# Changing a nanobody against a DUF7673 protein

The target is a DUF7673 domain-containing protein from Thioalkalivibrio.

Target sequence: MPRIATVDADQALDRLLDVALNHSGQARSVRRVLLACYNAPEWPLDLSDLRGLDPDLQASALTAIGLFMEGSDLYKHRPEAPWQAIWDLACQETEDGDRTR

Starting nanobody, numbered sequentially along the chain: EVQLVESGGGLVQPGGSLRLSCAASGRTRGIGGMAWYRQAPGKGRELVAGIVVFDITEYADSVKGRFTISRDNAKNTLYLQMNSLRPEDTAVYYCAALSWRSRGSNILVEENMTYWGQGTLVTVSS

Predicted complex (target, then binder):
């Protein structure tokens, strides 16, 4: 069975954060990975979102998930990153997609 | 629409401890922060402690080192662990929540809070 290549944790976080505020489908999926690693019950991760990512983003996402599984809080490794803006954008997307509203 | 329900209030002796809980229900996605406020008889309501998304916390000076705010994302529940209680901590304690749309430069300002609980009474007395 092939094994997923290890990507440096700093490079993975920087790559994900570089994309996270973009207005693309891949950026949406990146935001969902980051939010799941913060509050999975509220932001459950759909694995199909990972299949839609370019390979470098897939590797970065898996590294972030691995850090989360080890007990790391990703936002503490990049306290100056725009986590609030990422969260706000995801909230806006949820409201825009809610037909019952 | 979000409902907040506090529990855990009661009568306790000075030096004692209590743990307050605030259960959130409804459309809780989009809560950008939560806080505990308190109001003593004849006084205005004041911030006790707050926590925003990504675990950024703030405490009133009068409670630093004695109170700890935390949130359990799995249960959508906010906690306030109150240790070394004093008679001046006697108040009705309110849970409040901030909508992502209400977030501004002063995240934990009372006027920005979107949702409020009914309050739970804490009495610290011999």
């Amino acid at each position: 069975m092939p094994r997923i290549a290890t990507v440096d944790a700093d490079q993975a976080l920087d790559r994900l954060l570089d994309v996270a505020l973009n207005h693309s489908g891949q950026a949406r999926s990146v935001r969902r990975v980051l939010l799941a690693c913060y509050n999975a019950p509220e932001w459950p991760l759909d694995l199909s979102d990972l299949r839609g990512l370019d390979p470098d983003l897939q590797a970065s996402a898996l590294t972030a998930i691995g850090l989360f599984m080890e007990g790391s809080d990703l936002y503490k490794h990049r306290p100056e990153a725009p986590w609030q803006a990422i969260w706000d954008l995801a909230c806006q997307e949820t409201e825009d997609g809610d037909r019952t509203r | 629409e979000v409902q907040l329900v506090e529990s855990g209030g009661g009568l306790v002796q000075p030096g004692g401890s209590l743990r307050l809980s605030c259960a959130a229900s409804g459309r809780t996605r989009g809560i950008g922060g939560m806080a505990w406020y308190r109001q003593a008889p004849g006084k205005g309501r004041e911030l006790v402690a707050g926590i925003v998304v990504f675990d950024i916390t703030e405490y009133a000076d009068s409670v630093k080192g004695r109170f700890t705010i935390s949130r359990d994302n799995a249960k959508n529940t906010l906690y306030l662990q109150m240790n070394s209680l004093r008679p001046e901590d006697t108040a009705v304690y309110y849970c409040a929540a901030l909508s992502w749309r209400s977030r501004g430069s002063n995240i934990l300002v009372e006027e920005n809070m979107t949702y409020w609980g009914q309050g739970t009474l804490v009495t610290v007395s011999s």

All structures here are predicted, and every verdict on binding is computed from them rather than measured.

## What does V52L do?

V52L leaves predicted affinity about the same. The binder's Val52, in CDR2, only grazes the target's Gln84, and the longer leucine does no more. The starting design remains the best design so far.

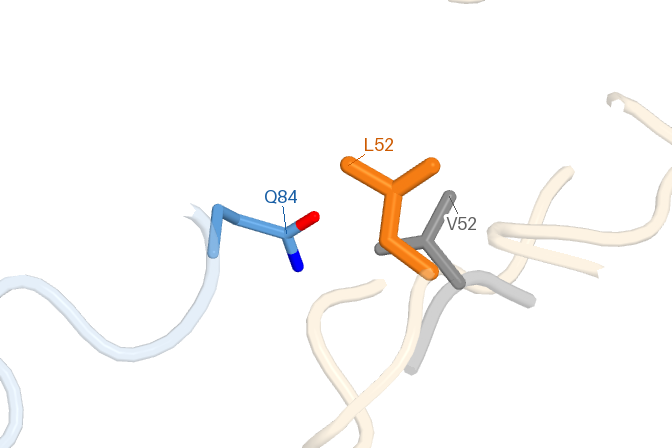
V52L beside target Gln84, with the old side chain in gray, the new one in orange and the target in blue. Only one of the repeated predictions is pictured each time, with dashes for its possible hydrogen bonds; the text goes by what most predictions agree on, which may be fewer bonds.

## How do G32T and F54Y fare together?

With G32T and F54Y, the nanobody is far less likely to bind, by the model. Its Gly32, in CDR1, hardly meets target Trp87, but its Phe54, in CDR2, nestles among the target's aromatic Tyr38, Tyr75, Trp83 and Trp87. The mutant cannot be placed reliably. A hydroxyl may be unwelcome among those rings, though the threonine could also be responsible.

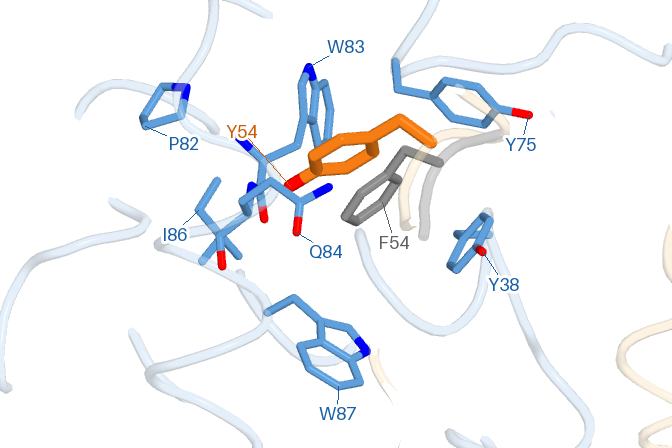
F54Y laid onto the earlier pose, among target residues including Tyr38, Tyr75, Trp83 and Trp87.

## What happens with D55L?

D55L lowers predicted affinity. The binder's Asp55, in CDR2, lies near the like-charged target Asp73, but also rests against target Tyr75 and hydrogen-bonds to it. Leucine cannot make that bond, and the model finds no dependable arrangement. The polar contact may be worth more than relief from repulsion.

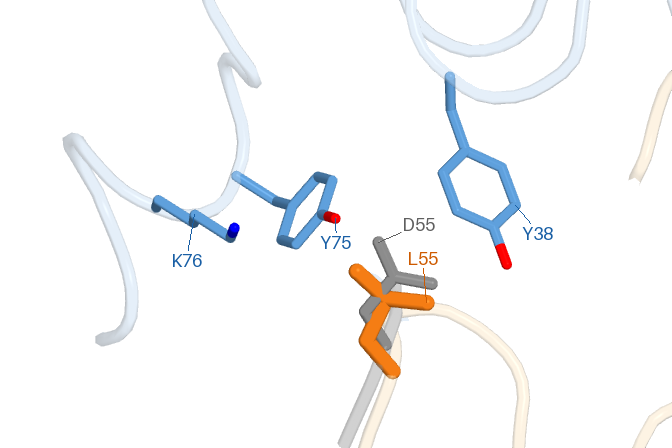
D55L with target Tyr38, Tyr75 and Lys76.

## Does V109E make a difference?

The modelled interface is essentially unchanged by V109E. Neither valine nor glutamate at this CDR3 position keeps in contact with the target, and the starting design stays.

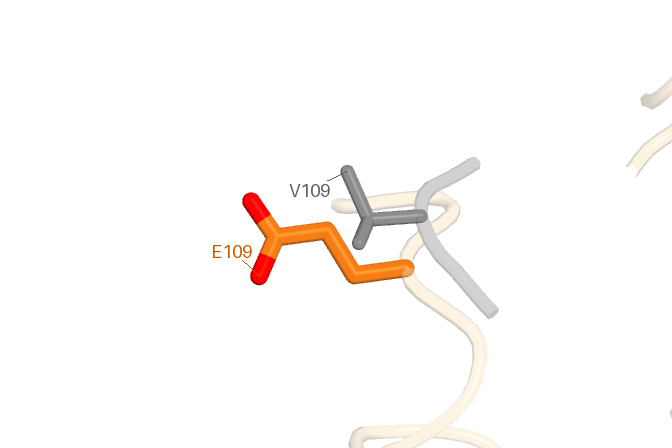
V109E, with no target residue close enough to draw.

## What about R29K with F54S?

Predicted affinity falls sharply with R29K and F54S. The binder's Arg29, in CDR1, had hydrogen-bonded to target Glu42 and leaned on Trp43 and Thr94; now no convincing complex emerges. Small, polar serine probably fails to fill the aromatic pocket at binder position 54, but the two changes cannot be separated.

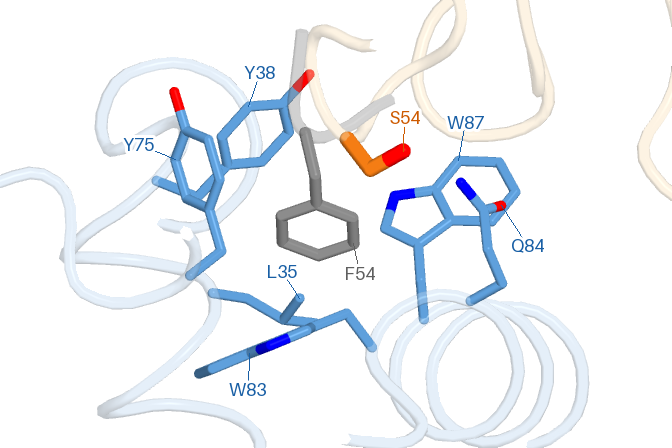
F54S laid onto the earlier pose, near target residues including Tyr38, Tyr75, Trp83 and Trp87.

## What does G32F do?

The G32F mutant is predicted to bind more tightly. Where glycine only brushed target Trp87, phenylalanine lies against both Trp87 and Gln84, apparently filling unused space along that helix. Elsewhere, binder Val53 gains contact with target Gln84 and binder Arg101 settles against target Glu95, although binder Trp100 loses its hydrogen bond to Glu95. This becomes the best design so far.

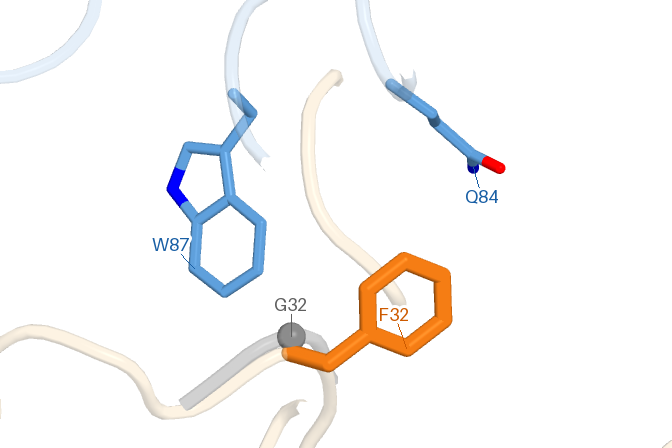
G32F with target Gln84 and Trp87.

## How does G30Y fare?

With G30Y, the modelled interface improves. This CDR1 glycine scarcely reached the target's Trp87 and Cys91. Tyrosine sits against target Cys91, Thr94 and Glu95, and hydrogen-bonds to Asp98 and the backbone of Glu95. A ring with a polar tip seems well suited to this acidic stretch of helix.

Binder Trp100 also regains its bond to target Glu95, while binder Val53 slips away from target Gln84. G30Y is carried forward with G32F.

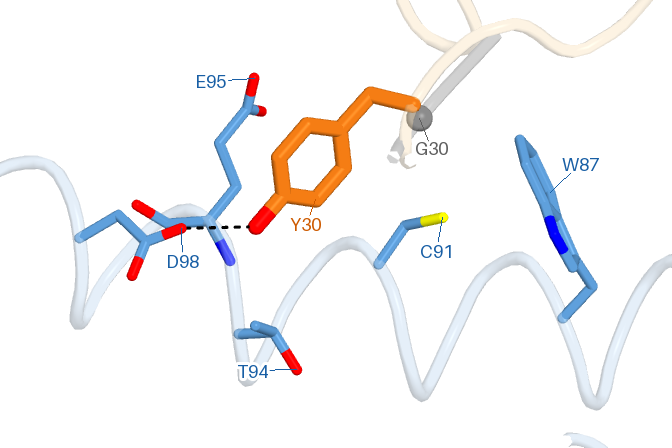
G30Y with target Trp87, Cys91, Thr94, Glu95 and Asp98.

## What comes of pairing S102D with V109E?

Predicted affinity rises with S102D and V109E. Neither CDR3 position holds a contact with the target before or after, and the only gain is binder Val53 meeting target Gln84 again, so the contacts explain little. V109E alone was neutral, which hints at S102D or the combination, but that was in the starting design. Both changes join the best design so far.

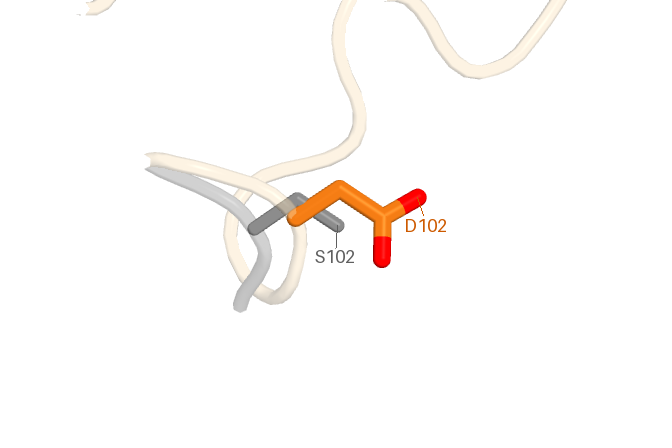
S102D, with no target residue close enough to draw.

## What happens with R29K and R101Y?

R29K with R101Y makes the modelled interface deteriorate badly. Binder Lys29 keeps the hydrogen bonds to target Glu42 but no longer reaches Thr94. In CDR3, Tyr101 offers target Glu95 a hydrogen bond where Arg101 made a salt bridge. Binder Val53 and Phe54 also lose touch with target Gln84, and binder Trp100 loses its bond to Glu95. Removing a positive charge beside an acidic helix plausibly contributes, though neither change is tested alone.

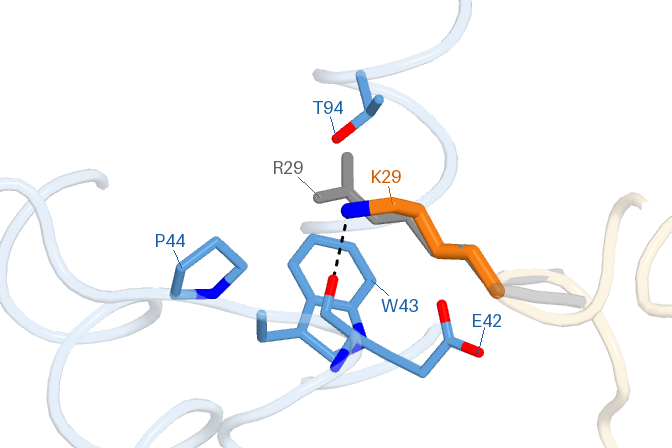
R29K with target Glu42, Trp43, Pro44 and Thr94.

## How about F32L with I56T?

The mutant carrying F32L and I56T is predicted to bind more weakly. Binder Leu32 still meets target Trp87 but misses Gln84, and in CDR2, Thr56 gives up isoleucine's faint contact with that same glutamine. Poorer coverage of Gln84 is a possible cause, and either change could contribute.

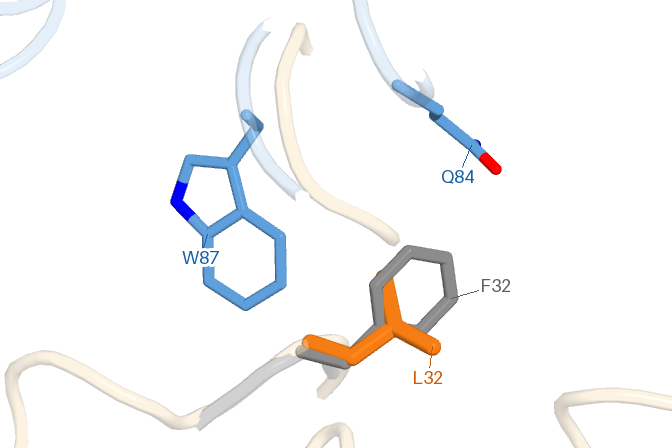
F32L with target Gln84 and Trp87.

## What do R29Y and R103D do?

R29Y and R103D make binding much less likely, by the model, which cannot settle on a complex. One change replaces the arginine lying against target Glu42, Trp43 and Thr94. The other, in CDR3, removes Arg103's salt bridge to target Asp88 and introduces a negative charge that Asp88 would probably repel.

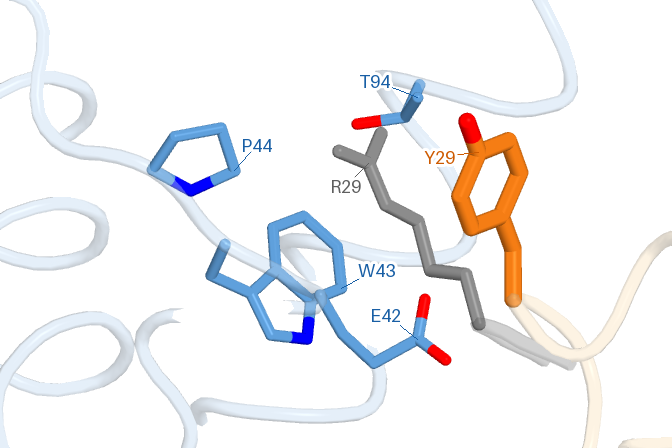
R29Y laid onto the earlier pose, with target Glu42, Trp43, Pro44 and Thr94.

## What is the effect of R29P?

Predicted affinity drops steeply with R29P, and the binder's placement becomes uncertain. Its Arg29 hydrogen-bonds to target Glu42 through both backbone and side chain. Proline has no backbone NH, lacks arginine's reach and restricts the loop's shape, any of which could explain the loss.

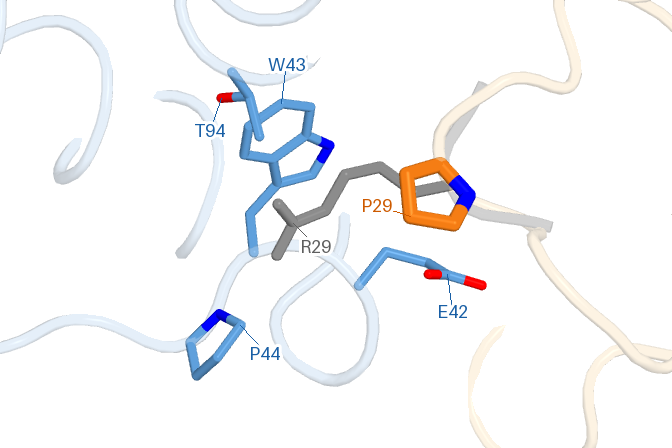
R29P laid onto the earlier pose, with target Glu42, Trp43, Pro44 and Thr94.

## How do W100V and R103H fare?

The modelled interface deteriorates with W100V and R103H. In CDR3, Trp100 spans the target's Trp87, Cys91, Gln92 and Glu95, whereas valine reaches only Trp87 and Cys91. Binder His103 hydrogen-bonds to target Asp88 without the salt bridge. Binder Tyr30 also loses its bond to the target's Glu95 backbone, and binder Val53 and Phe54 part from target Gln84. Lost surface and lost charge may both matter.

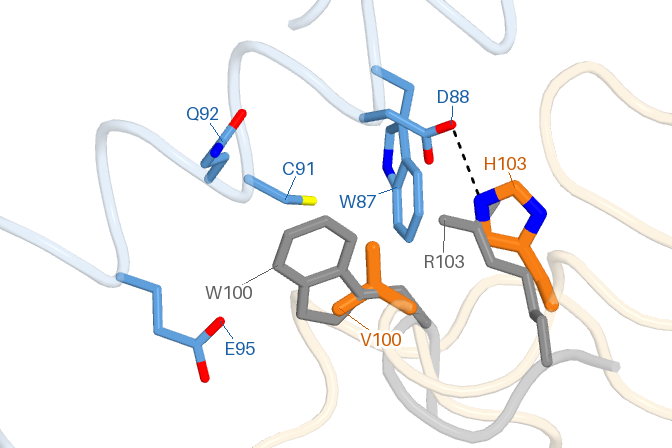
W100V and R103H with target Trp87, Asp88, Cys91, Gln92 and Glu95.

## What follows from R27T and W100L?

With R27T and W100L, the nanobody is predicted to bind far more weakly. In the best design so far, CDR1's Arg27 forms a salt bridge with target Asp98, while threonine makes no lasting contact. Binder Leu100 retains only target Trp87. Hydrogen bonds also vanish from binder Tyr30 to target Glu95 and Asp98, and from framework Asn76 to target Glu42. Together the changes seem to loosen the hold on the helix's acidic end.

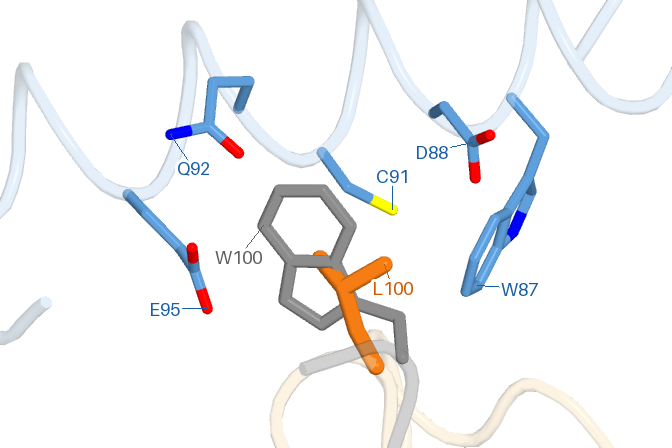
W100L with target Trp87, Asp88, Cys91, Gln92 and Glu95.

## What about V53N with F54I?

By the model, V53N with F54I is far less likely to bind and has no trustworthy position on the target. Binder Val53 had rested on target Gln84 and Trp87, next to Phe54 in the aromatic pocket. Asparagine may be too polar, and isoleucine, though hydrophobic, may be a poor substitute for a flat ring.

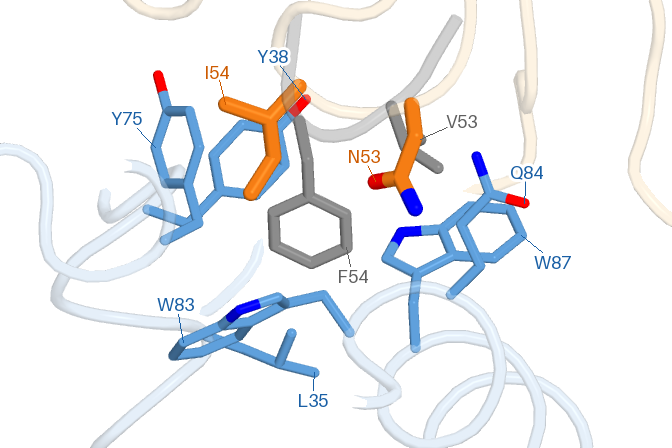
V53N and F54I laid onto the earlier pose, near target residues including Tyr38, Tyr75, Trp83 and Trp87.

## What does R103Y do?

R103Y brings a large fall in predicted affinity. Tyrosine touches target Asp88 and hydrogen-bonds to it, but the salt bridge is gone, as is binder Val53's contact with target Gln84. Because this change comes alone, it suggests that positive charge matters more here than simply reaching Asp88.

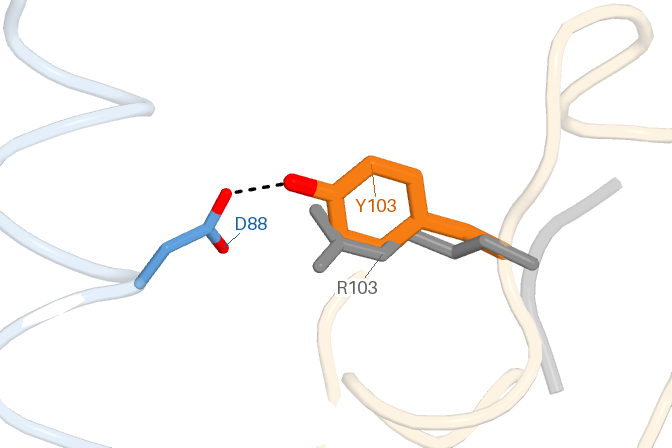
R103Y with target Asp88.

## How do R29I and Y30L work out?

R29I and Y30L leave the nanobody much less likely to bind, by the model, with no clear docking arrangement. Neither new side chain can hydrogen-bond as binder Arg29 did with target Glu42, or binder Tyr30 with target Glu95 and Asp98. Hydrophobic bulk alone appears insufficient for this pair of positions.

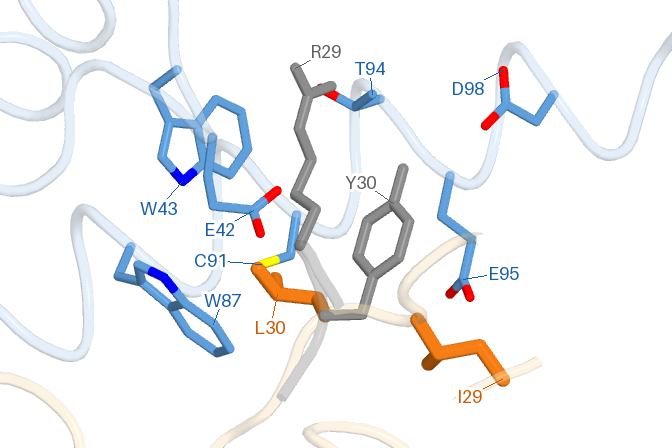
R29I and Y30L laid onto the earlier pose, near target residues including Glu42, Trp43, Glu95 and Asp98.

## What happens with Y30G and V53Y?

The modelled interface deteriorates severely with Y30G and V53Y. Back to glycine, binder position 30 loses its hydrogen bonds and only skims target Trp87 and Cys91. Binder Tyr53 leaves target Gln84, lies against Tyr38 and Trp87, and hydrogen-bonds to Glu42 and Trp87.

Meanwhile, binder Thr28 and the Arg29 backbone lose their bonds to target Glu42, and framework Asn73 loses its bond to the target's Tyr38 backbone. Undoing G30Y probably costs something, and the bulky Tyr53 may also displace its neighbors.

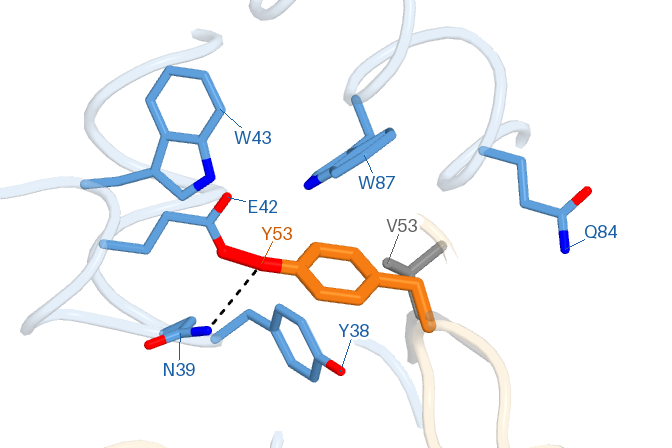
V53Y among target residues including Tyr38, Glu42, Gln84 and Trp87.

## The best design overall

The best design carries G30Y, G32F, S102D and V109E. Its interface is modelled with confidence, and it is predicted to bind far more tightly than the starting nanobody.

Final sequence: EVQLVESGGGLVQPGGSLRLSCAASGRTRYIFGMAWYRQAPGKGRELVAGIVVFDITEYADSVKGRFTISRDNAKNTLYLQMNSLRPEDTAVYYCAALSWRDRGSNILEEENMTYWGQGTLVTVSS

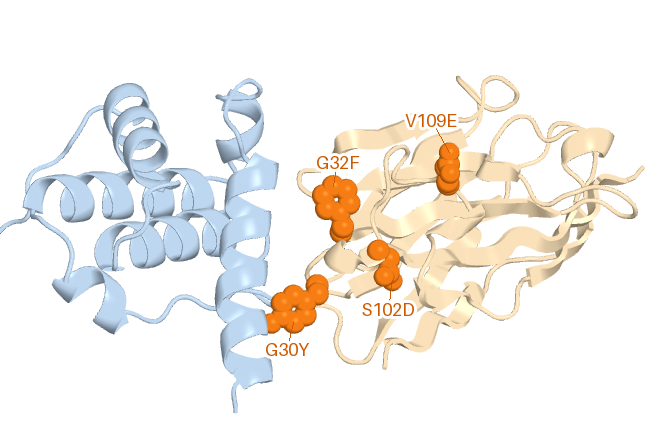
The final complex, with the target in pale blue, the binder in pale orange and the changed side chains as orange spheres.

## What this target wants from a binder

The predictions favor large aromatic side chains along the target helix that carries Gln84, Trp87 and Glu95. Binder Phe32 and Tyr30 are the clearest cases, since each improves on a glycine as a single change, and Tyr30 adds hydrogen bonds as well as surface. Keeping binder Trp100 on that helix, Phe54 in the aromatic pocket and a compact Val53 beside it also looks favorable, though that evidence comes from paired changes.

They also favor positive charge facing the helix's acids: binder Arg103 at target Asp88 and, less certainly, Arg101 at Glu95 and Arg27 at Asp98. On the target's loop, Glu42 and Trp43 appear best served by binder Arg29, as every mutant replacing it fares far worse. Binder Asp55 is preferred to leucine beside target Tyr75, despite a nearby like charge. Binder Asp102 and Glu109 help as a pair, for reasons the contacts leave unclear.

By the model, the things to avoid are proline at binder position 29, shrinking the interface aromatics, and trading salt bridges for neutral hydrogen bonds.